The target is a nucleotidyltransferase domain-containing protein from Phycisphaerales, possibly just one domain of it. The site takes in a helical stretch rich in leucine and glycine, the loop leading into it, and a neighbouring strand with a short helix beyond. The structures and binding effects described here all come from computation, with nothing measured.

Target sequence: MGQRNNMLVINGVSFDLDAISSLCRRAGVVRAYLFGSILTDRFTPQSDVDILVETDADHRPGLLALGGLQMDLSELVGRTVHLSMLSGVPMEDRRRLLSGARVLDAA

Starting minibinder: SEEEEEEEEAEEEVRTLQRLARRAERLRNGESRLARMAPNALRILMRVGRGDPDFWEAFREIYRALEEILRRNQ

Folding the sequences together gives this model.
């Protein structure tokens, strides 16, 4: 069923891209990215996983739906996931943040 | 002052929401997805902060969800 065909492994953490894409789509998220320590050598077994999400400006999911996504992603990944919204990132920081981010895209 | 009173009222509203979330968490029975989602939604709300124009709409969304959880468990 493709459970092991589309895995991204970074710093010892496995990301099932098909499952992540399905969860994001159901929650109204149009794109998700890894950012933060997970992409660096500062990541530890105690580190949380930072995920940045983009939502459709015209059809934004409510915070309860995003809370459900955060919960589901944490269970899927096996670590605490912290969701951040791109709209909440200061404009001057967005290009830098995205240039270092890794998209969570089911190819 | 009027600004001081407004800030105190906002802080009390946030404390009220946090108390409701703790009560709902204590009712955790694994069968209510809504009860499990609300703490995650509250954490997102706290990161957004009161300065965000959508804060109070989101606050009310979470508040209604928590009230429903608590009402159902009476």

The binder starts with its second helix lying along target Leu63 to Asp72, and its third helix meeting target Arg60 to Leu64. Each candidate modifies the current lead, initially this design, and is compared with it. Changed residues always belong to the binder.

The first candidate combines Ala21 to Leu, Arg47 to Glu and Asp54 to Ala. Predicted annotation: affinity-reducing. In the lead, Arg47 on helix 2 hydrogen-bonds to target Gln70 and the Leu83 backbone, Asp54 on helix 3 pairs with target Arg60, and Ala21 on helix 1 has no steady contact. The variant cannot be placed reliably, so losing those polar links is only a possible cause.

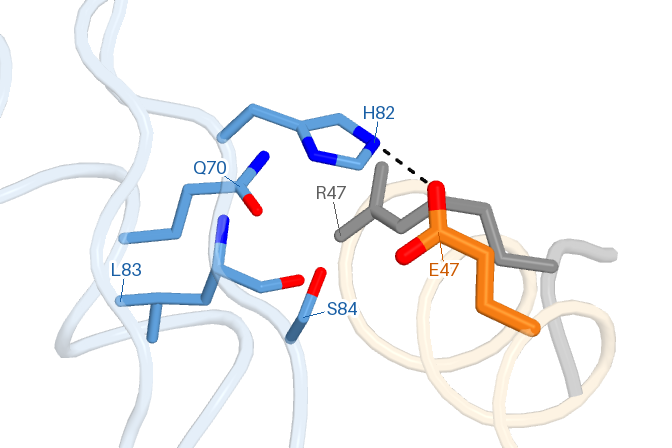
Arg47 to Glu near target Gln70, His82, Leu83 and Ser84, with the old side chain gray, the new one orange and target residues blue. Dashes in these pictures mark polar contacts in a single prediction; the description keeps to bonds found in a majority of the models.

Next, Arg33 goes to Met and Leu45 to Glu, both on helix 2. The predicted outcome for binding is a steep decline, with no dependable pose. Methionine cannot reproduce Arg33's salt bridge to target Asp72, and glutamate puts a charge where Leu45 rested on target Leu63. Either could be costly.

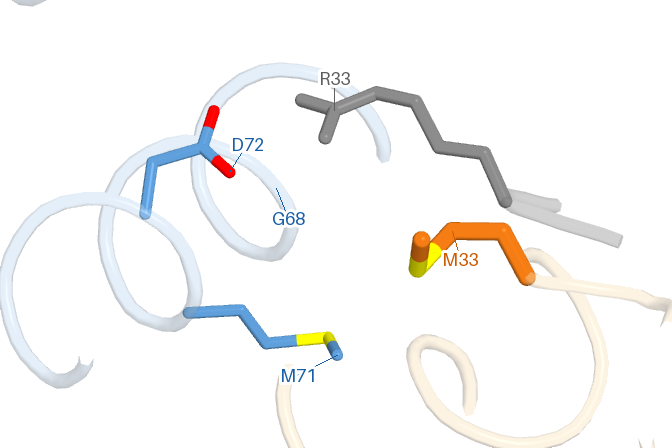
Arg33 to Met beside target Gly68, Met71 and Asp72.

Changing Leu34 to Ala, Arg43 to Ala and Arg47 to Val severely compromises predicted affinity. These helix 2 changes shorten the side chain touching target Leu64, trim one that grazed target Gln70, and remove Arg47's hydrogen-bonding group. The pose is uncertain, and their contributions cannot be separated.

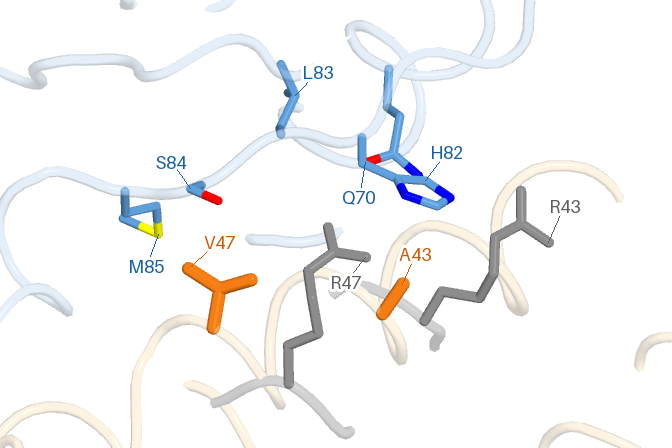
Arg47 to Val and Arg43 to Ala near target Gln70 and His82 to Met85.

Following Val48 to Leu and Asp54 to Glu, predicted binding is enhanced, and this becomes the current lead. In the loop after helix 2, Val48 only brushed target Met85, whereas leucine also grazes Ser87 and Gly88. Glu54 keeps the salt bridge to target Arg60 and now lies against that residue. Binder Ile44 also gains target Met85, and Arg47 gains His82. Longer side chains with the same chemistry may simply fit better.

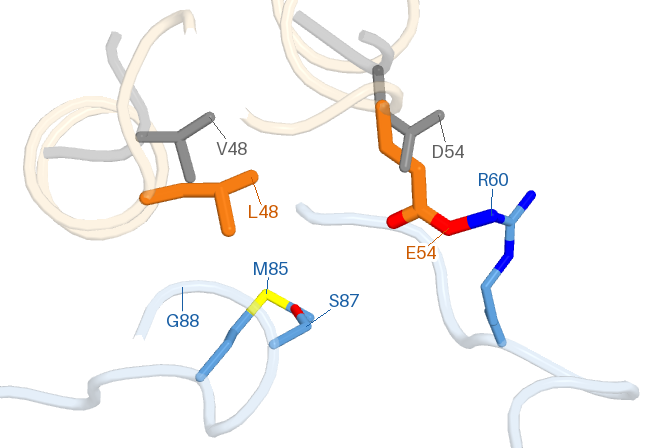
Val48 to Leu and Asp54 to Glu with target Arg60, Met85, Ser87 and Gly88.

The next candidate has Arg47 to Glu, Gly49 to Pro and Phe59 to Val. It is predicted to be affinity-enhancing and takes over as lead. Position 47 trades its bonds to target Gln70 and Leu83 for hydrogen bonds to His82 and Ser84, both able to donate to a carboxylate. Binder Asn40 adds a bond to the target Gly67 backbone. Positions 49 and 59 make no steady contact here, though proline may stiffen the loop. Glu47 also appeared in the first candidate, so its effect evidently has to be read alongside the other changes.

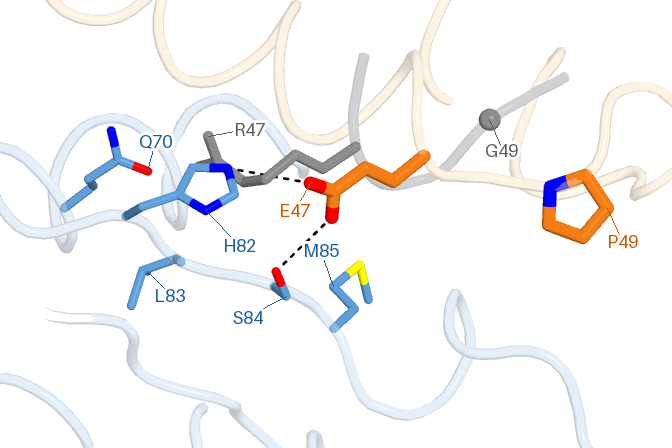
Arg47 to Glu and Gly49 to Pro near target Gln70 and His82 to Met85.

Now the binder receives Arg33 to Ala, Met37 to Phe and Ala65 to Pro. The computed outcome is a large decline, without a trustworthy pose. Flexible Met37 on helix 2 lay across target Leu64, Gly67, Gly68 and Met71, where a rigid ring may fit poorly. The salt-bridging arginine also goes, and proline could distort helix 3 near target Leu64.

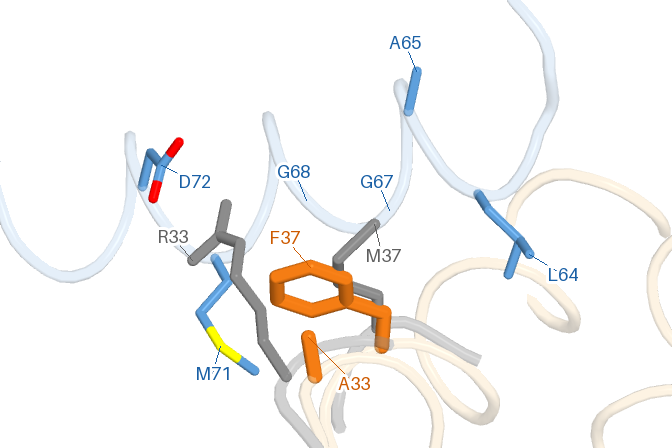
Met37 to Phe and Arg33 to Ala along the target helix from Leu64 to Asp72.

Pro39 to Gly with Asp52 to Asn boosts predicted affinity, giving a new lead. Neither position, in helix 2 and the following loop respectively, holds a steady contact before or after. Binder Ala65 gains a contact with target Leu64 while Ile62 loses one, so the contacts offer no clear explanation.

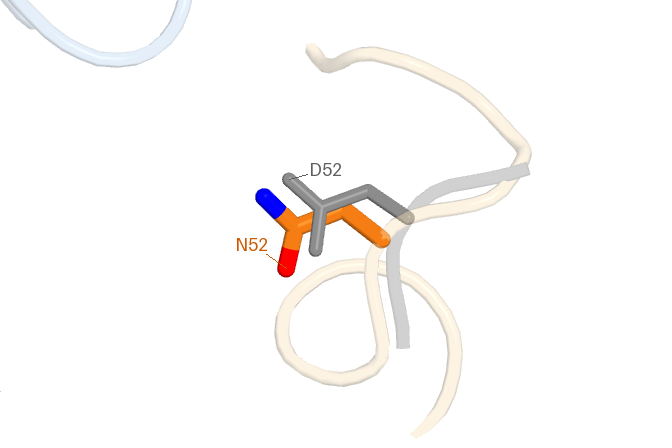
Asp52 to Asn, with no target residue close enough to draw.

After Leu48 to Tyr and Glu61 to Lys, modelled binding is greatly reduced. Tyrosine still meets target Met85, as leucine did. Glu61 on helix 3, however, hydrogen-bonded to the backbone of target Leu63 and Leu64, and lysine makes no steady contact. Those residues begin a helix, where exposed NH groups and a partial positive charge suit a carboxylate. Losing this cap is the likelier cause.

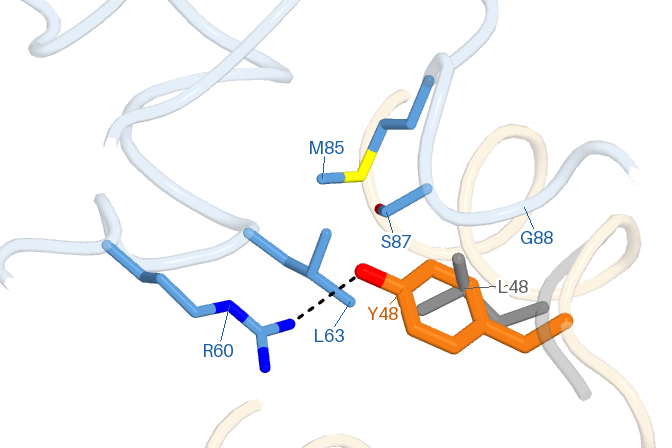
Leu48 to Tyr among target Arg60, Leu63, Met85, Ser87 and Gly88.

For Leu45 to Ile with Glu61 to Asp, the prediction is strongly affinity-reducing. Isoleucine keeps the contact with target Leu63, but Asp61 loses its hold on the target, and binder Ala41 comes off target Leu64. Aspartate has the same charge on a shorter side chain, which suggests that reach matters too.

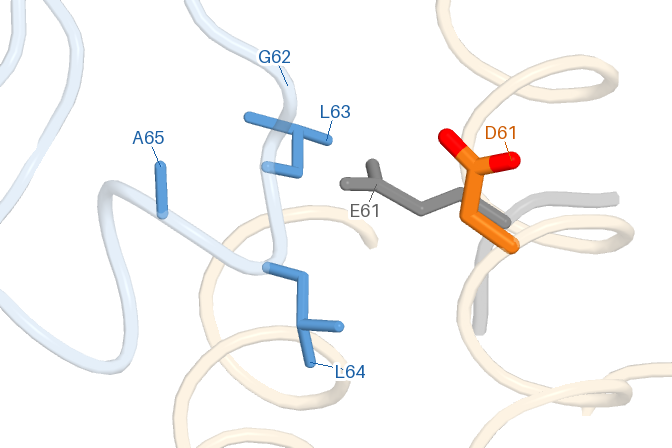
Glu61 to Asp beside target Gly62 to Ala65.

Another candidate brings Met37 to Gln, Ala41 to Ser and Ala58 to His. The expected outcome for binding is a decline. Gln37 and Ser41 on helix 2 keep their leucine contacts and add hydrogen bonds to the backbone of target Leu64 and Leu63, respectively. His58 on helix 3 touches target Leu63, as alanine did. The new bonds may not repay the cost of burying polar groups against leucines.

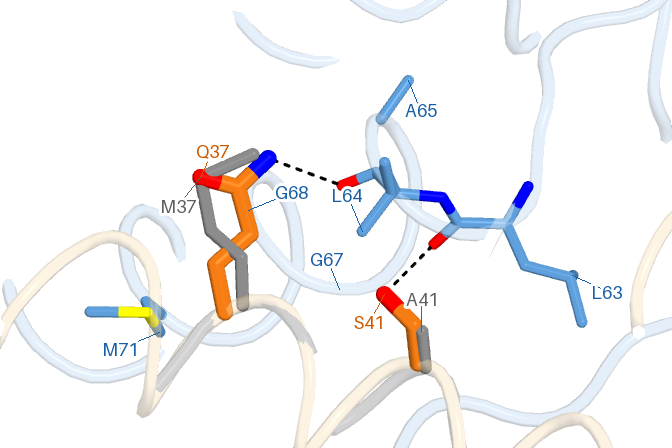
Met37 to Gln and Ala41 to Ser near target Leu63, Leu64, Gly67, Gly68 and Met71.

A set of helix 2 changes, Arg33 to Trp, Met37 to Gln, Ala38 to Ile and Asn40 to Leu, compromises predicted affinity. Trp33, Gln37 and Leu40 all touch target Met71, and Ile38 sits more firmly on target Leu64. But the salt bridge to target Asp72 goes, as do Asn40's hydrogen bonds to target Gly67 and Gln70, and Glu47's to Ser84. Extra packing apparently does not make up for them.

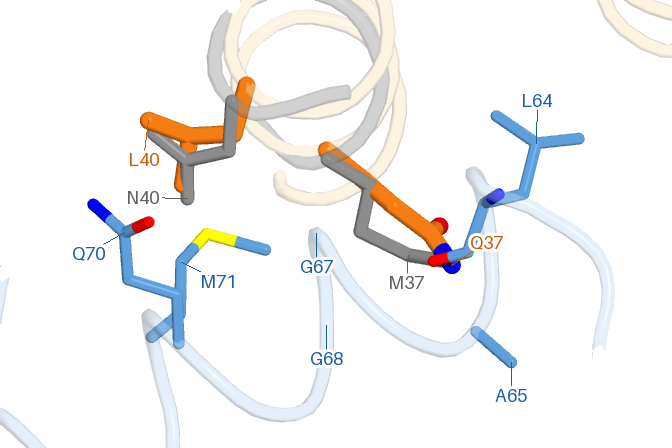
Met37 to Gln and Asn40 to Leu near target Leu64, Gly67, Gln70 and Met71.

With Arg33 to Leu, Glu47 to Tyr and Pro49 to Met, predicted binding falls sharply. In the lead these residues engage target Asp72, Ser84 and Gly88, respectively. Two charges and a loop constraint go at once, and no reliable pose shows which matters most.

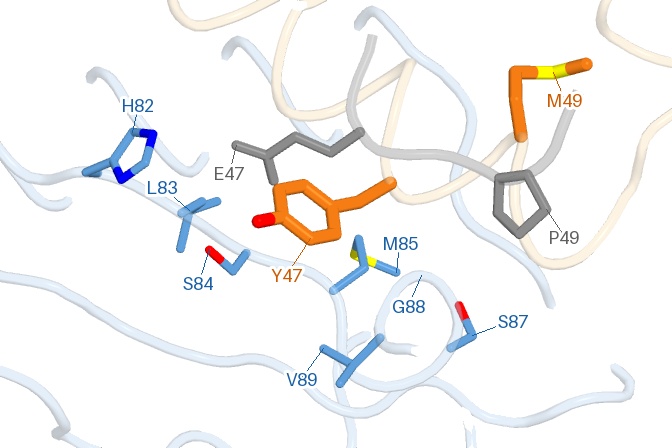
Glu47 to Tyr and Pro49 to Met along target His82 to Val89.

Ile44 to Leu plus Glu61 to Phe comes out as strongly affinity-reducing in the prediction. Position 44 on helix 2 keeps target Leu66 and Met85 but exchanges Leu63 for Leu83. Phe61 touches target Leu64 yet cannot accept the backbone hydrogen bonds, which again points to the cap.

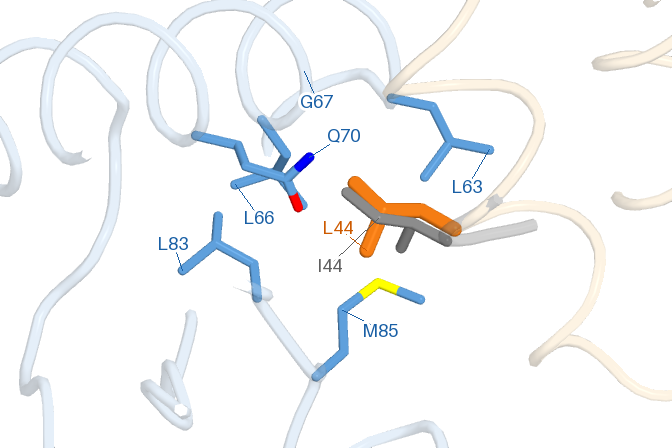
Ile44 to Leu among target Leu63, Leu66, Gln70, Leu83 and Met85.

The binder next gets Arg33 to Lys, Glu47 to Asp, Leu48 to Ser and Glu61 to Lys. The predicted result is a major decline, and the pose is unresolved. Lys33 and Asp47 keep their charges but may fall short of target Asp72 and Ser84. Serine offers target Met85 little nonpolar surface, and lysine cannot supply the cap.

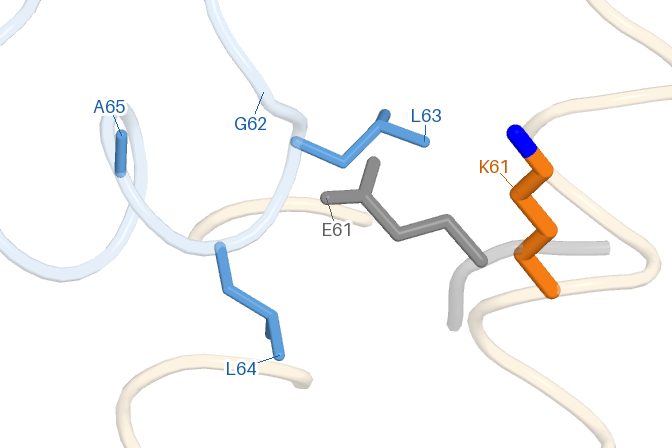
Glu61 to Lys beside target Gly62 to Ala65.

Ile44 to Ala together with Glu61 to His badly compromises computed affinity. Alanine probably leaves a gap against target Leu63, Leu66 and Met85, while histidine lacks the capping carboxylate. Both explanations are tentative, since the variant has no credible placement.

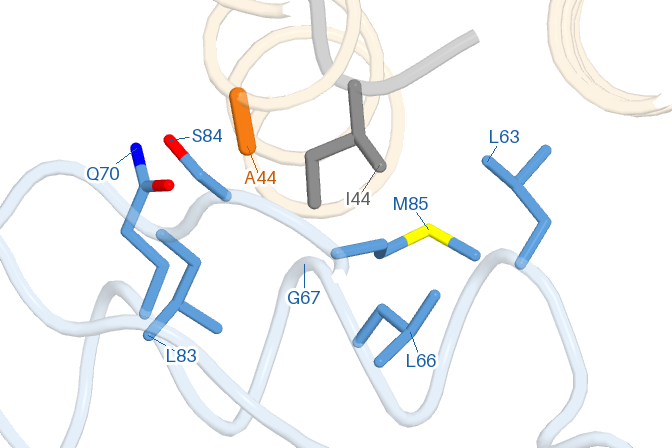
Ile44 to Ala facing target Leu63, Leu66, Leu83 and Met85.

Following Glu13 to Gln, Ala35 to Val and Glu57 to Asp, binding is predicted to be enhanced, and the lead passes to this candidate. The positions, one on each helix, have no steady target contact in either form. Binder Met37 regains target Gly67, but why the design improves is unclear.

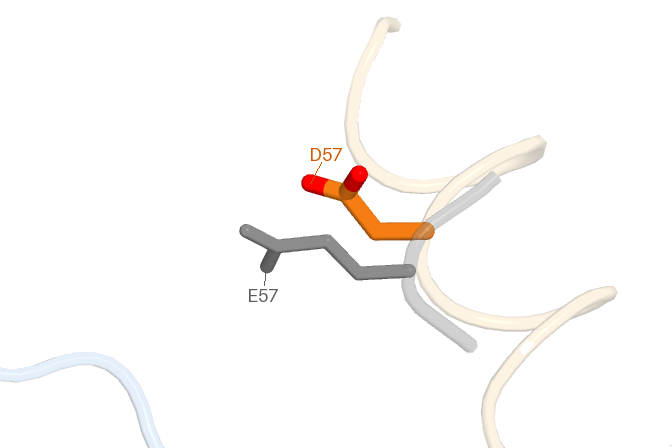
Glu57 to Asp, with no target residue near enough to show.

Leu45 to Trp with Asn52 to Tyr is predicted to be strongly affinity-reducing. Asn52, which in the current lead hydrogen-bonds to the target Ser87 backbone, gives way to a ring that only rests there. Trp45 still touches target Leu63, but binder Ile44 loses it, possibly through crowding.

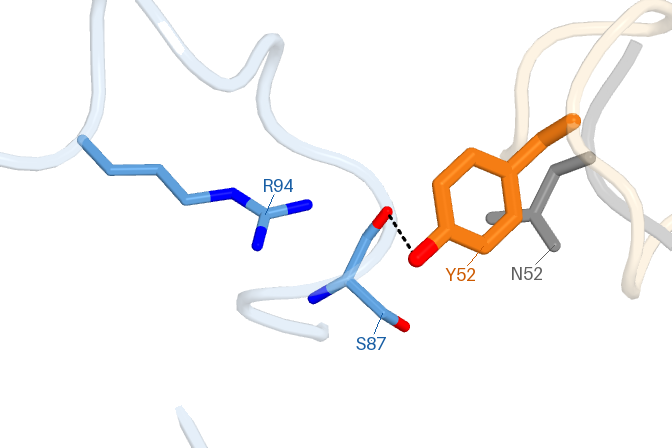
Asn52 to Tyr near target Ser87 and Arg94.

Then come Ala41 to Lys, Pro49 to Asn and Glu54 to Gln. The modelled outcome is a steep decline, with no convincing pose. Lysine puts a long, charged side chain where alanine fitted against target Leu63 and Leu64. The proline touching target Gly88 also goes, as does the charge that paired with target Arg60. Any of these could contribute.

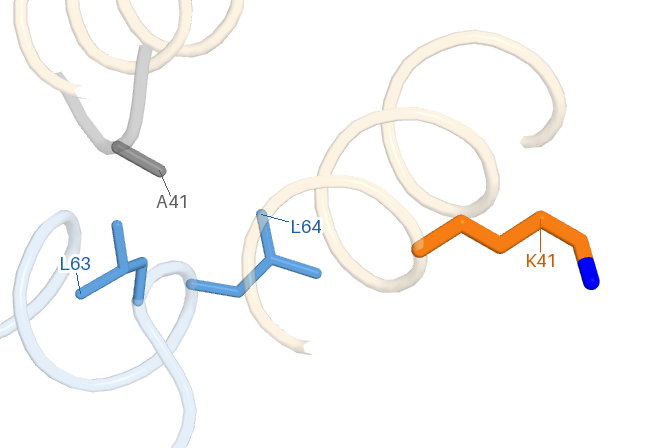
Ala41 to Lys, laid onto the earlier design's pose, beside target Leu63 and Leu64.

Combining Glu12 to Arg, Ala21 to Leu, Ala58 to Gly and Tyr63 to Arg boosts predicted affinity, so these changes are kept. Binder positions 12 and 21 on helix 1, and 63 on helix 3, make no steady contact. Gly58 touches target Leu63 less than alanine did, and binder Ile44 loses that contact. Nothing in these contacts accounts for the gain.

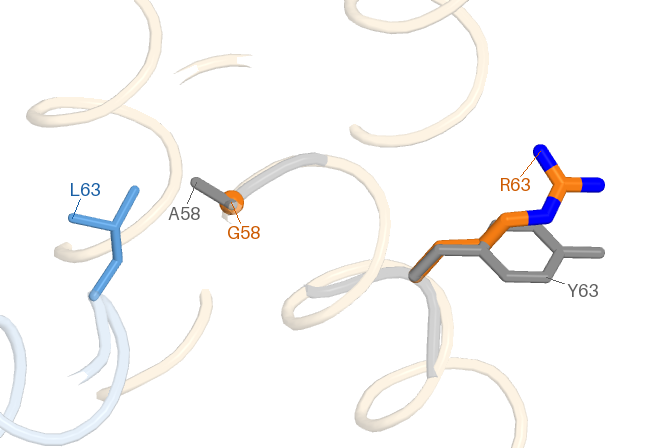
Ala58 to Gly and Tyr63 to Arg, with target Leu63.

That candidate is the best overall, predicted to bind far better than the start and with a confidently modelled interface.

Final sequence: SEEEEEEEEAERQVRTLQRLLRRAERLRNGESRLVRMAGNALRILMELPRGNPEFWDGVREIRRALEEILRRNQ

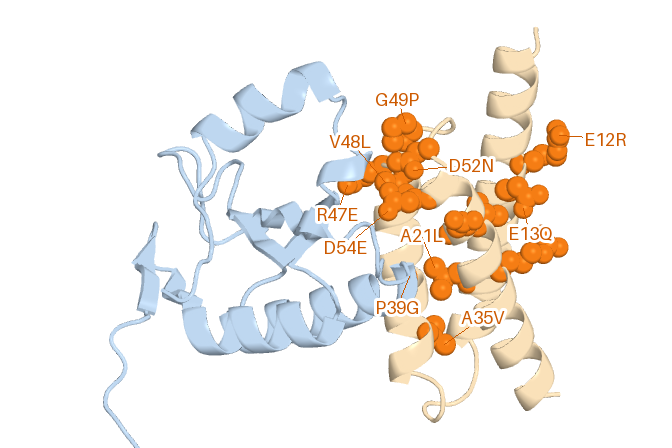
The final complex, with the target pale blue, the binder pale orange and side chains that differ from the start as orange spheres.

So what does this target want? The predictions favor a closely fitted nonpolar core on the binder: Met37, a small Ala41, Ile44, Leu45 and Leu48, covering target Leu63, Leu64, Leu66, the helix glycines and Met85. Around it they favor well-placed polar groups, most clearly Glu61 bonding to the backbone of target Leu63 and Leu64. Binder Arg33 pairs with target Asp72, Asn40 bonds to Gly67 and Gln70, and Glu47 to His82 and Ser84. Binder Asn52 and Glu54 both bond to target Ser87, although the earlier salt bridge to Arg60 is absent from the final model.

The predictions argue against replacing Glu61, even with aspartate, or giving up Arg33. They also discourage putting polar groups or large rings in the core, and trading hydrogen bonds for bulk. Every candidate carries several changes, so these preferences are inferred from patterns, and some predicted gains come from positions away from the interface.